# A Minibinder for Molybdopterin-Guanine Dinucleotide Biosynthesis Protein B

A glutamate projects from a helix of the target, molybdopterin-guanine dinucleotide biosynthesis protein B from Bacillales, near a patch of leucines and a long loop. A 66-residue minibinder is modelled against this site.

Target: MKKNCSILQIVGFQNSGKTTLTEKLIKRTKQHGLVVAAIKHHGHGGVPEIEVNSKDSIRHLNAGAIISSVEGEGVLQLRTNIKNWDLKKTIELYRFFSTNVILVEGYKRESYPKVVLIRDESDLTLLDTLTNIKCVISHFELQKNRVVEYPVFHLEDEQNYIEFLINEIVKQKSGED

Starting binder: MRKLEEIEELYRRYARRYRFFYGKAGGEWYRLTRVKNGLVYARLSEEKVRRYRKKYPRRFFELRRR

Modelled complex:
């Protein structure tokens, strides 16, 4: 079967718990027998930090290569110098790996289905500007009127929001054509 | 007036104009925030009421008592 991946963004400001939630979702998605991949946006701007053994790859790029890679022991490091790289390109690259689910930490302006983590009242403006919100996880008691269609969970309500998000991931996969 | 009715009236009166504002419902102050096609709201402590009133004095609203 040619498959479309389920995609879920995990978004929120710094220290909202994005990485912790992403890790829990990876574990639970794998336990459901799905092939899961993850993407993280570098939220501080600029290029990601240089890793060990990346100096030759940087030399290749400085010489004009648009992509350079280093592989060893099954670990691939791939570095690009492509001006207009975006999330869509990373998702397309991931098709090579037969992934069922891609969890995306950040990229909050993108329109994929997303969970929004809210630390305090000042974060609430995200809910007016972001699109395709499937649920909200709030660090404090947060209520909604009836026209808000997505559920709002408290951060302590972990079993319920994990179950909800796994169901959303599974539902999205089965309903795609 | 019931808290939920007061929340809906605050939404009706102010959410078109303000992305967020502060209103009293059920005897307590809330931060009310417009979201797409709706409203989320959170009760505020007295300390937060003082802080936000200082920062955003023109965003505090009370319904008429009737």
């Amino acid at each position: 079967m040619k498959k479309n991946c389920s995609i879920l963004q995990i978004v929120g400001f710094q220290n909202s718990g994005k990485t912790t939630l992403t890790e829990k979702l990876i574990k639970r998605t794998k336990q459901h027998g799905l092939v899961v991949a993850a993407i993280k946006h570098h939220g501080h701007g600029g290029v990601p930090e240089i890793e060990v053994n990346s100096k030759d790859s940087i030399r290749h790029l400085n010489a004009g290569a648009i992509i350079s890679s280093v592989e060893g022991e099954g670990v691939l490091q791939l570095r690009t110098n492509i001006k207009n790289w975006d999330l869509k390109k990373t998702i397309e690259l991931y098709r090579f790996f037969s992934t069922n689910v891609i969890l995306v930490e950040g990229y909050k302006r993108e329109s994929y289905p997303k969970v929004v983590l809210i630390r305090d009242e000042s974060d609430l403006t995200l809910l007016d500007t972001l699109t395709n919100i499937k649920c909200v996880i709030s660090h404090f008691e947060l209520q909604k009127n009836r026209v808000v269609e997505y559920p709002v969970f408290h951060l302590e309500d972990e079993q319920n929001y994990i179950e909800f998000l796994i169901n959303e991931i599974v539902k999205q996969k089965s309903g795609e054509d | 007036m019931r808290k939920l009715e007061e929340i809906e009236e605050l939404y009706r009166r102010y959410a078109r104009r303000y992305r967020f504002f502060y209103g009293k419902a059920g005897g307590e102050w809330y931060r009310l925030t417009r979201v797409k096609n709706g409203l989320v709201y959170a009760r505020l402590s007295e300390e937060k009421v003082r802080r936000y009133r200082k920062k955003y004095p023109r965003r505090f609203f009370e319904l008429r008592r009737r």

All structures and outcomes here are computed from predicted interfaces, not measured. Every substitution is in the binder, and each mutant is made from the working design, the best so far.

## Mutant 1

Q: Binder loop residue K36 grazes target L127, D128, L130 and T131. Does K36A reduce predicted affinity?

A: No, it leaves it about as is. Alanine still brushes L127 and D128, so the lysine side chain probably adds little. K36 stays.

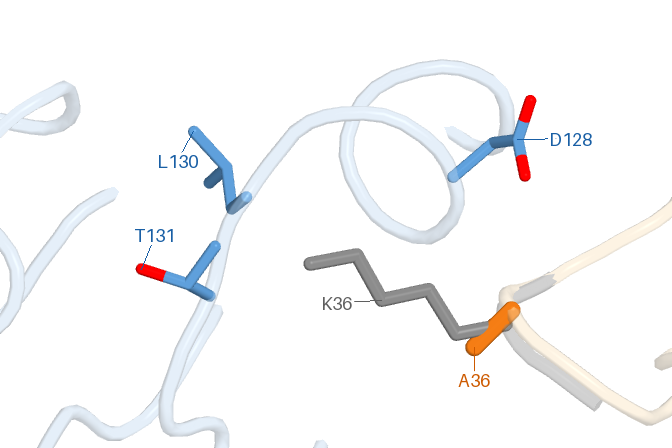
K36A near target D128, L130 and T131, with the old side chain gray, the new orange and target residues blue. In every panel, a dashed line is a polar contact in that particular model; only those that persist from model to model count as bonds in the text.

## Mutant 2

Q: Y41, on binder strand 3, shares a backbone hydrogen bond with target Q143 and lies against Q143 and K144. Does Y41Q outperform the working design in predicted binding?

A: No, it underperforms badly and is dropped. Glutamine keeps the Q143 contacts but loses K144, suggesting that the ring's broad surface matters.

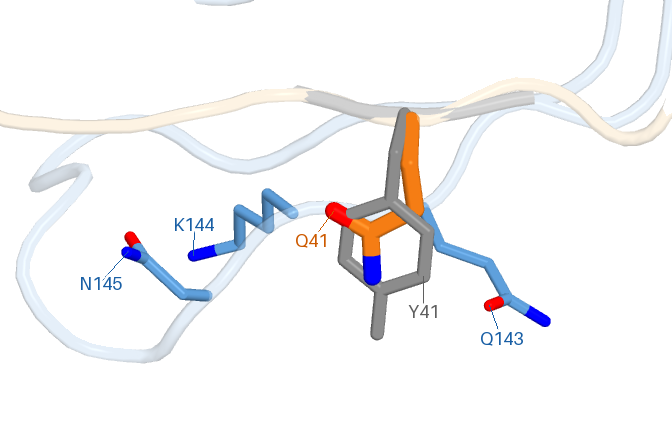
Y41Q beside target Q143, K144 and N145.

## Mutant 3

Q: Binder Y30 grazes target Q143, V35 rests on L127, and L39 hydrogen-bonds through its backbone to N145. Does Y30F+V35F+L39Y improve predicted binding?

A: No, it makes it worse and is discarded. F30 loses steady contact, F35 adds D128 and V148, and Y39 adds packing on N145. Binder R34 loses its salt bridge to D128, perhaps through crowding by F35, though no substitution is isolated.

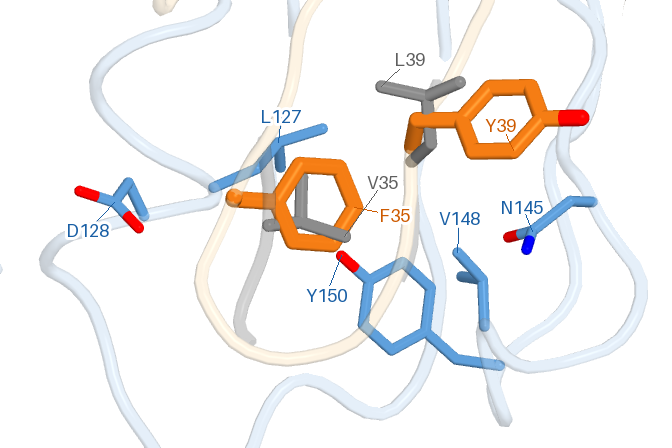
L39Y and V35F among target L127, D128, N145 and V148.

## Mutant 4

Q: Binder L39, on strand 3, makes backbone hydrogen bonds with target N145. Briefly, what is the expected effect of L39Q?

A: It is expected to diminish binding, so L39 stays. The same bonds persist, leaving the contacts no explanation to offer; a less polar side chain may suit this position better.

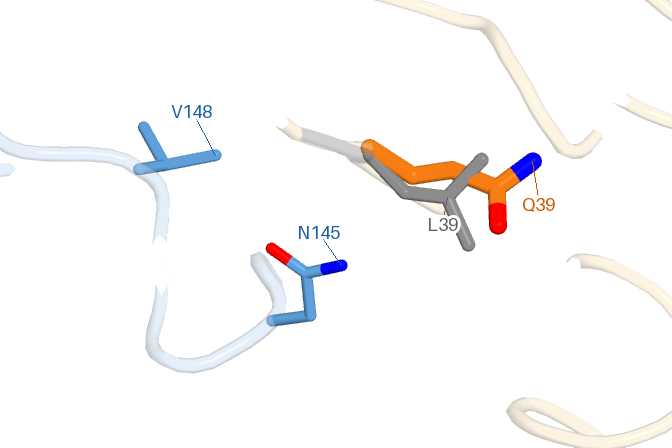
L39Q near target N145 and V148.

## Mutant 5

Q: Binder E8, on helix 1, and F20, on strand 1, only skim target N145 and T125, respectively. Does E8Q+F20Q reduce predicted affinity?

A: Yes, sharply, and the pair is rejected. No reliable placement emerges. Such light contacts cannot explain this; F20 might support the binder's own fold.

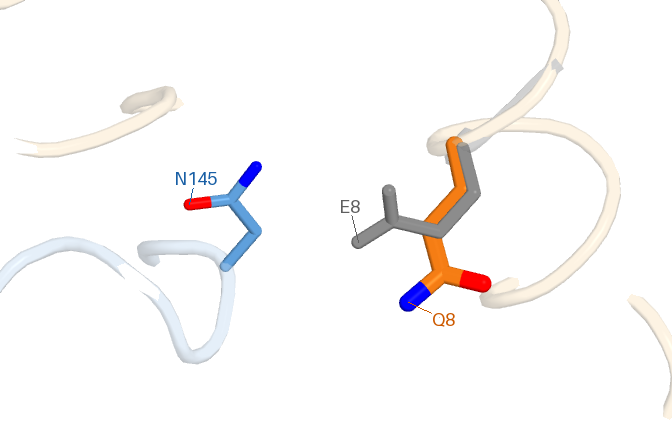
E8Q near target N145, overlaid on the earlier pose.

## Mutant 6

Q: R31, on binder strand 2, leans on target E121. Does R31F outperform the working design in predicted binding?

A: No, it underperforms and is set aside. F31 touches E121 and L124, and binder K3 gains a hydrogen bond to Q143, but binder L44 leaves E121. A rigid hydrophobic ring may sit poorly beside the carboxylate.

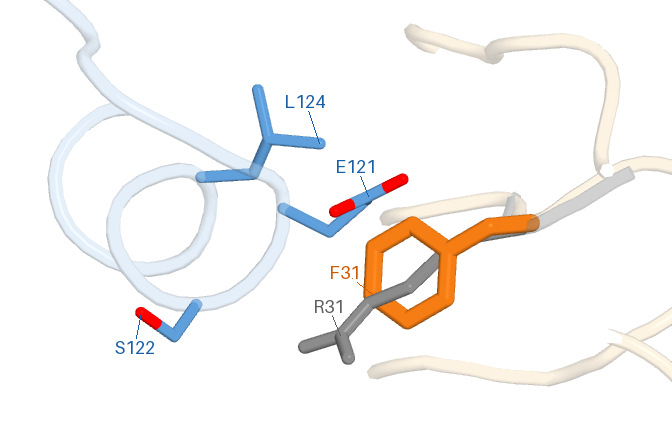
R31F beside target E121, S122 and L124.

## Mutant 7

Q: Binder R19 forms a salt bridge with target D128, loop residue G38 skims N145, V147 and V148, and L39 bonds to N145. Does R19N+G38K+L39I improve predicted binding?

A: No, it makes it far worse and is dropped. The model cannot dock it confidently. Losing either the charge pair or glycine's backbone freedom could contribute, as could the branching of I39.

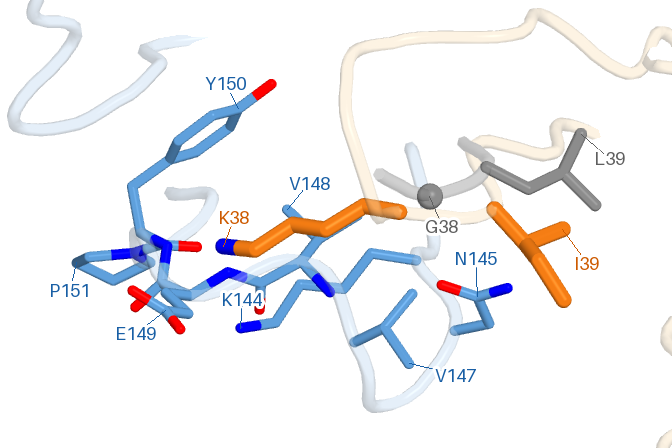
L39I and G38K near target N145, V147 and V148, overlaid on the earlier pose.

## Mutant 8

Q: Binder V35 touches target L127, Y41 lies along Q143 and K144, and Y52 hydrogen-bonds to E121. What is the expected effect of V35N+Y41Q+Y52R?

A: It is expected to diminish binding greatly and is not kept. Its position on the target is uncertain. Y41Q is costly alone, so the other substitutions cannot be judged.

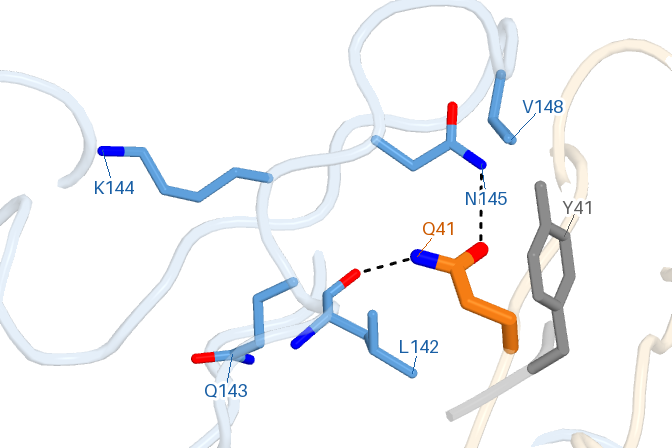
Y41Q near target L142, Q143 and K144.

## Mutant 9

Q: V35, in a binder loop, sits against target L127. Does V35Y reduce predicted affinity?

A: Yes, severely, so V35 stays. No dependable pose results. Tyrosine is probably too bulky, consistent with the setback in the mutant carrying F35.

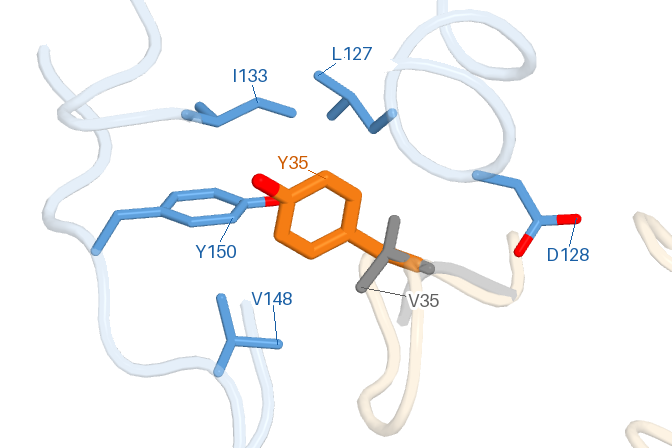
V35Y near target L127, D128 and V148, overlaid on the earlier pose.

## Mutant 10

Q: Binder L39 holds target N145 through backbone hydrogen bonds. Does L39F outperform the working design in predicted binding?

A: Yes, it outperforms and becomes the working design. F39 keeps those bonds and also packs against N145, probably offering a flat surface that leucine and glutamine lack. Y39 packs there too in mutant 3, where its companions may mask a benefit.

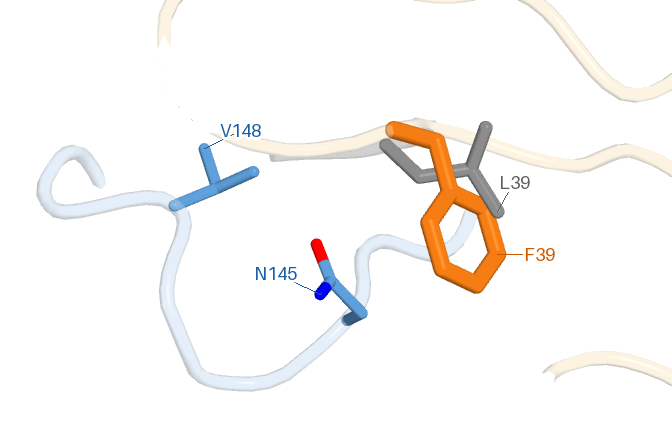
L39F beside target N145 and V148.

## Mutant 11

Q: V40, on binder strand 3, nestles among target L124, L127, L142 and K144. Does V40L improve predicted binding?

A: No, it is roughly neutral, and V40 stays. Leucine gives up L124 and L127 but reaches V148, apparently an even hydrophobic trade.

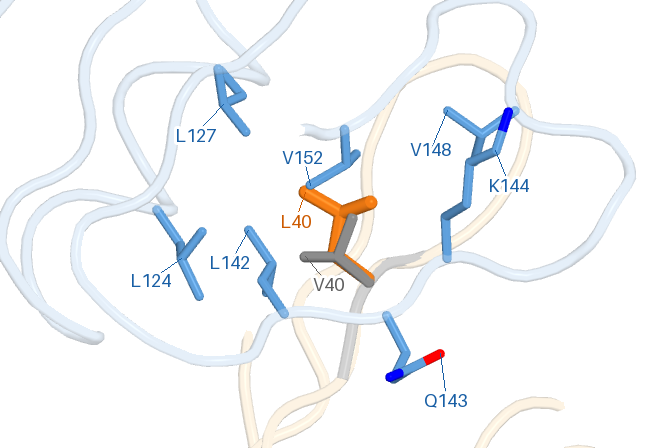
V40L among target L124, L127, L142, K144 and V148.

## Mutant 12

Q: Binder N37 grazes target V147 and V148, A42 touches F140, and Y52 packs against and hydrogen-bonds to E121. In short, what is expected of N37K+A42F+Y52K?

A: It is expected to enhance binding, and all three carry forward. F42 spans E121, F140 and L142, while K37 and K52 form salt bridges with E149 and E121, respectively. Binder R31 swaps a hydrogen bond with E121's backbone for a salt bridge, Y41 gains a hydrogen bond to Q143, and L44 and K48 stop packing on E121. Fuller hydrophobic cover and charge pairing plausibly help, but their shares are unknown.

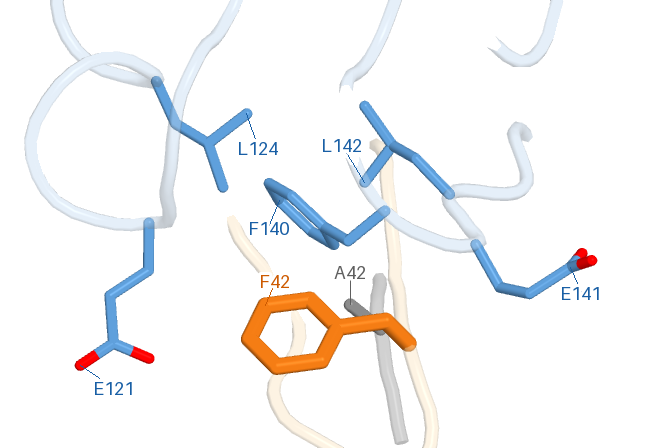
A42F among target E121, L124, F140 and L142.

## Mutant 13

Q: Binder T33 rests on target L124, V40 contacts L124, L142 and K144, and K54 has no stable partner on the target. Does T33R+V40L+K54R reduce predicted affinity?

A: Yes, heavily, and it is discarded. R33 keeps L124 and pairs with D128, L40 trades L124 for V148, and R54 stays clear, while binder V35 loses L127. Since V40L alone is neutral in mutant 11, suspicion falls on R33.

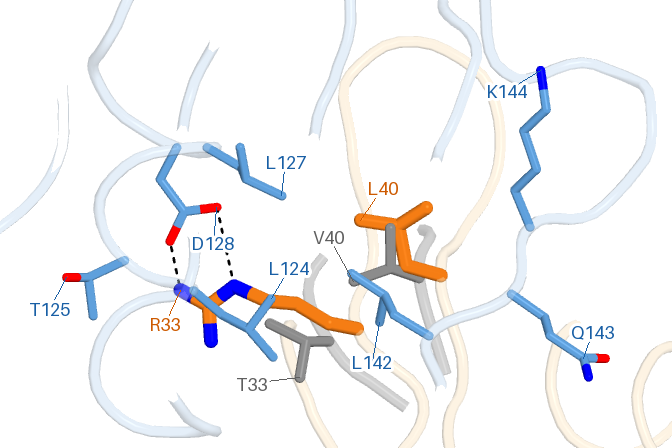
V40L and T33R near target L124, L127, D128 and L142.

## Mutant 14

Q: T33, on binder strand 2, lies against target L124. Does T33R alone outperform the working design in predicted binding?

A: No, it falls far short, so T33 stays. The complex has no trustworthy arrangement. A long, charged side chain probably fits this leucine patch poorly, which could also explain mutant 13.

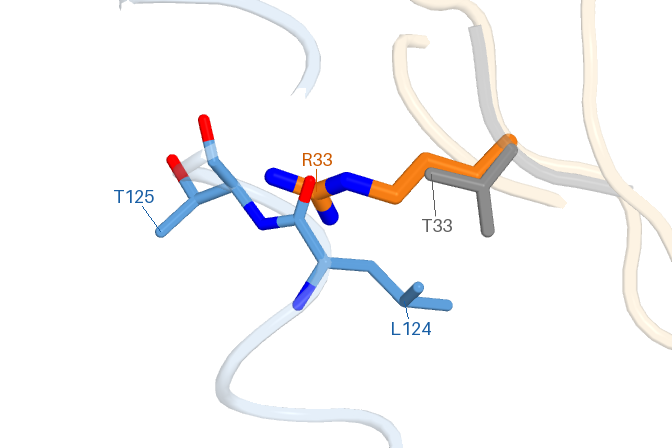
T33R near target L124 and T125, overlaid on the earlier pose.

## Mutant 15

Q: Binder R31 packs against target E121 and forms a salt bridge with it, while R43 makes no lasting target contact. Does R31Q+R43K improve predicted binding?

A: Yes, and both join the working design. Q31 only brushes E121 and L124, and K43 stays clear, so the contacts do not explain the gain. With lysines already near E121, the arginine may be dispensable, though neither substitution is tested alone.

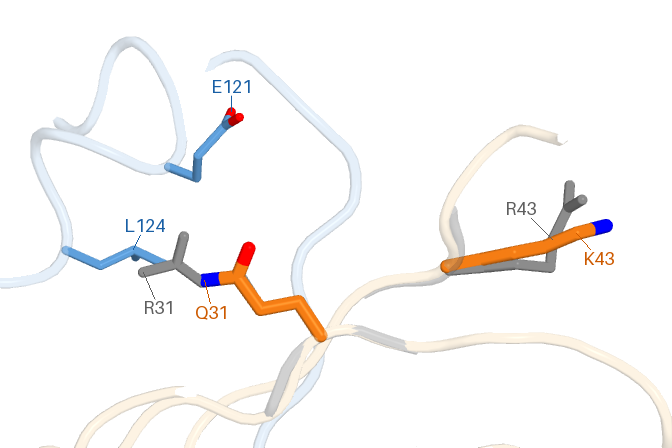
R31Q and R43K, with target E121 and L124.

## Mutant 16

Q: Binder loop residues E62 and R64 make no sustained contact with the target. What is the expected effect of E62Q+R64P?

A: It is expected to have essentially no effect, and is not adopted. Both new residues remain off the interface, the likely reason.

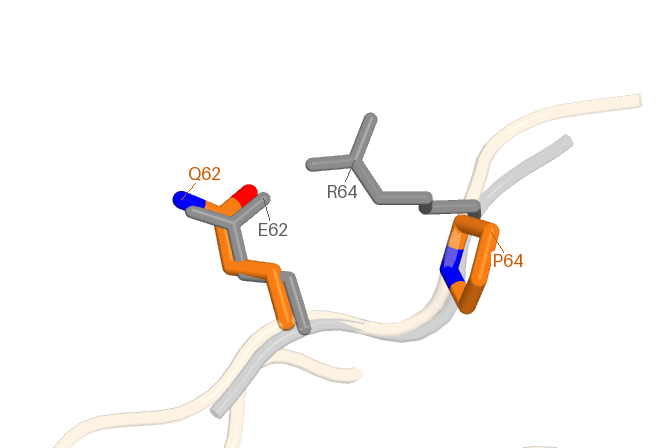
E62Q and R64P, with no target residue close enough to draw.

## What the target wants

Mutant 15 is the best overall, carrying R31Q+N37K+L39F+A42F+R43K+Y52K. It has a confidently modelled interface and is predicted to bind far better than the start.

Final binder: MRKLEEIEELYRRYARRYRFFYGKAGGEWYQLTRVKKGFVYFKLSEEKVRRKRKKYPRRFFELRRR

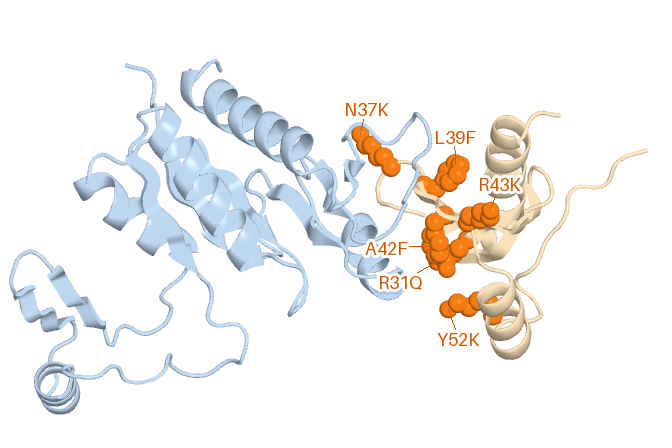
The final complex, with the target pale blue, the binder pale orange and side chains that differ from the start as orange spheres.

The predictions favor a binder strand whose backbone pairs with target Q143 and N145. Along it, they favor aromatic rings at binder positions 39, against N145, and 41, against Q143 and K144, with valine or leucine between them. Binder F42 covers target L124, F140 and L142, while K48 and K52 pair with E121, although none of these is tested singly.

Against target L124 and L127, the models prefer the compact binder residues T33 and V35. Neighboring K36 bonds to L127 through its backbone, and its side chain appears replaceable.

The predictions disfavor arginine at binder position 33, bulky rings at 31 and 35, and glutamine at 39 or 41. An added salt bridge or extra packing does not by itself make a better predicted binder.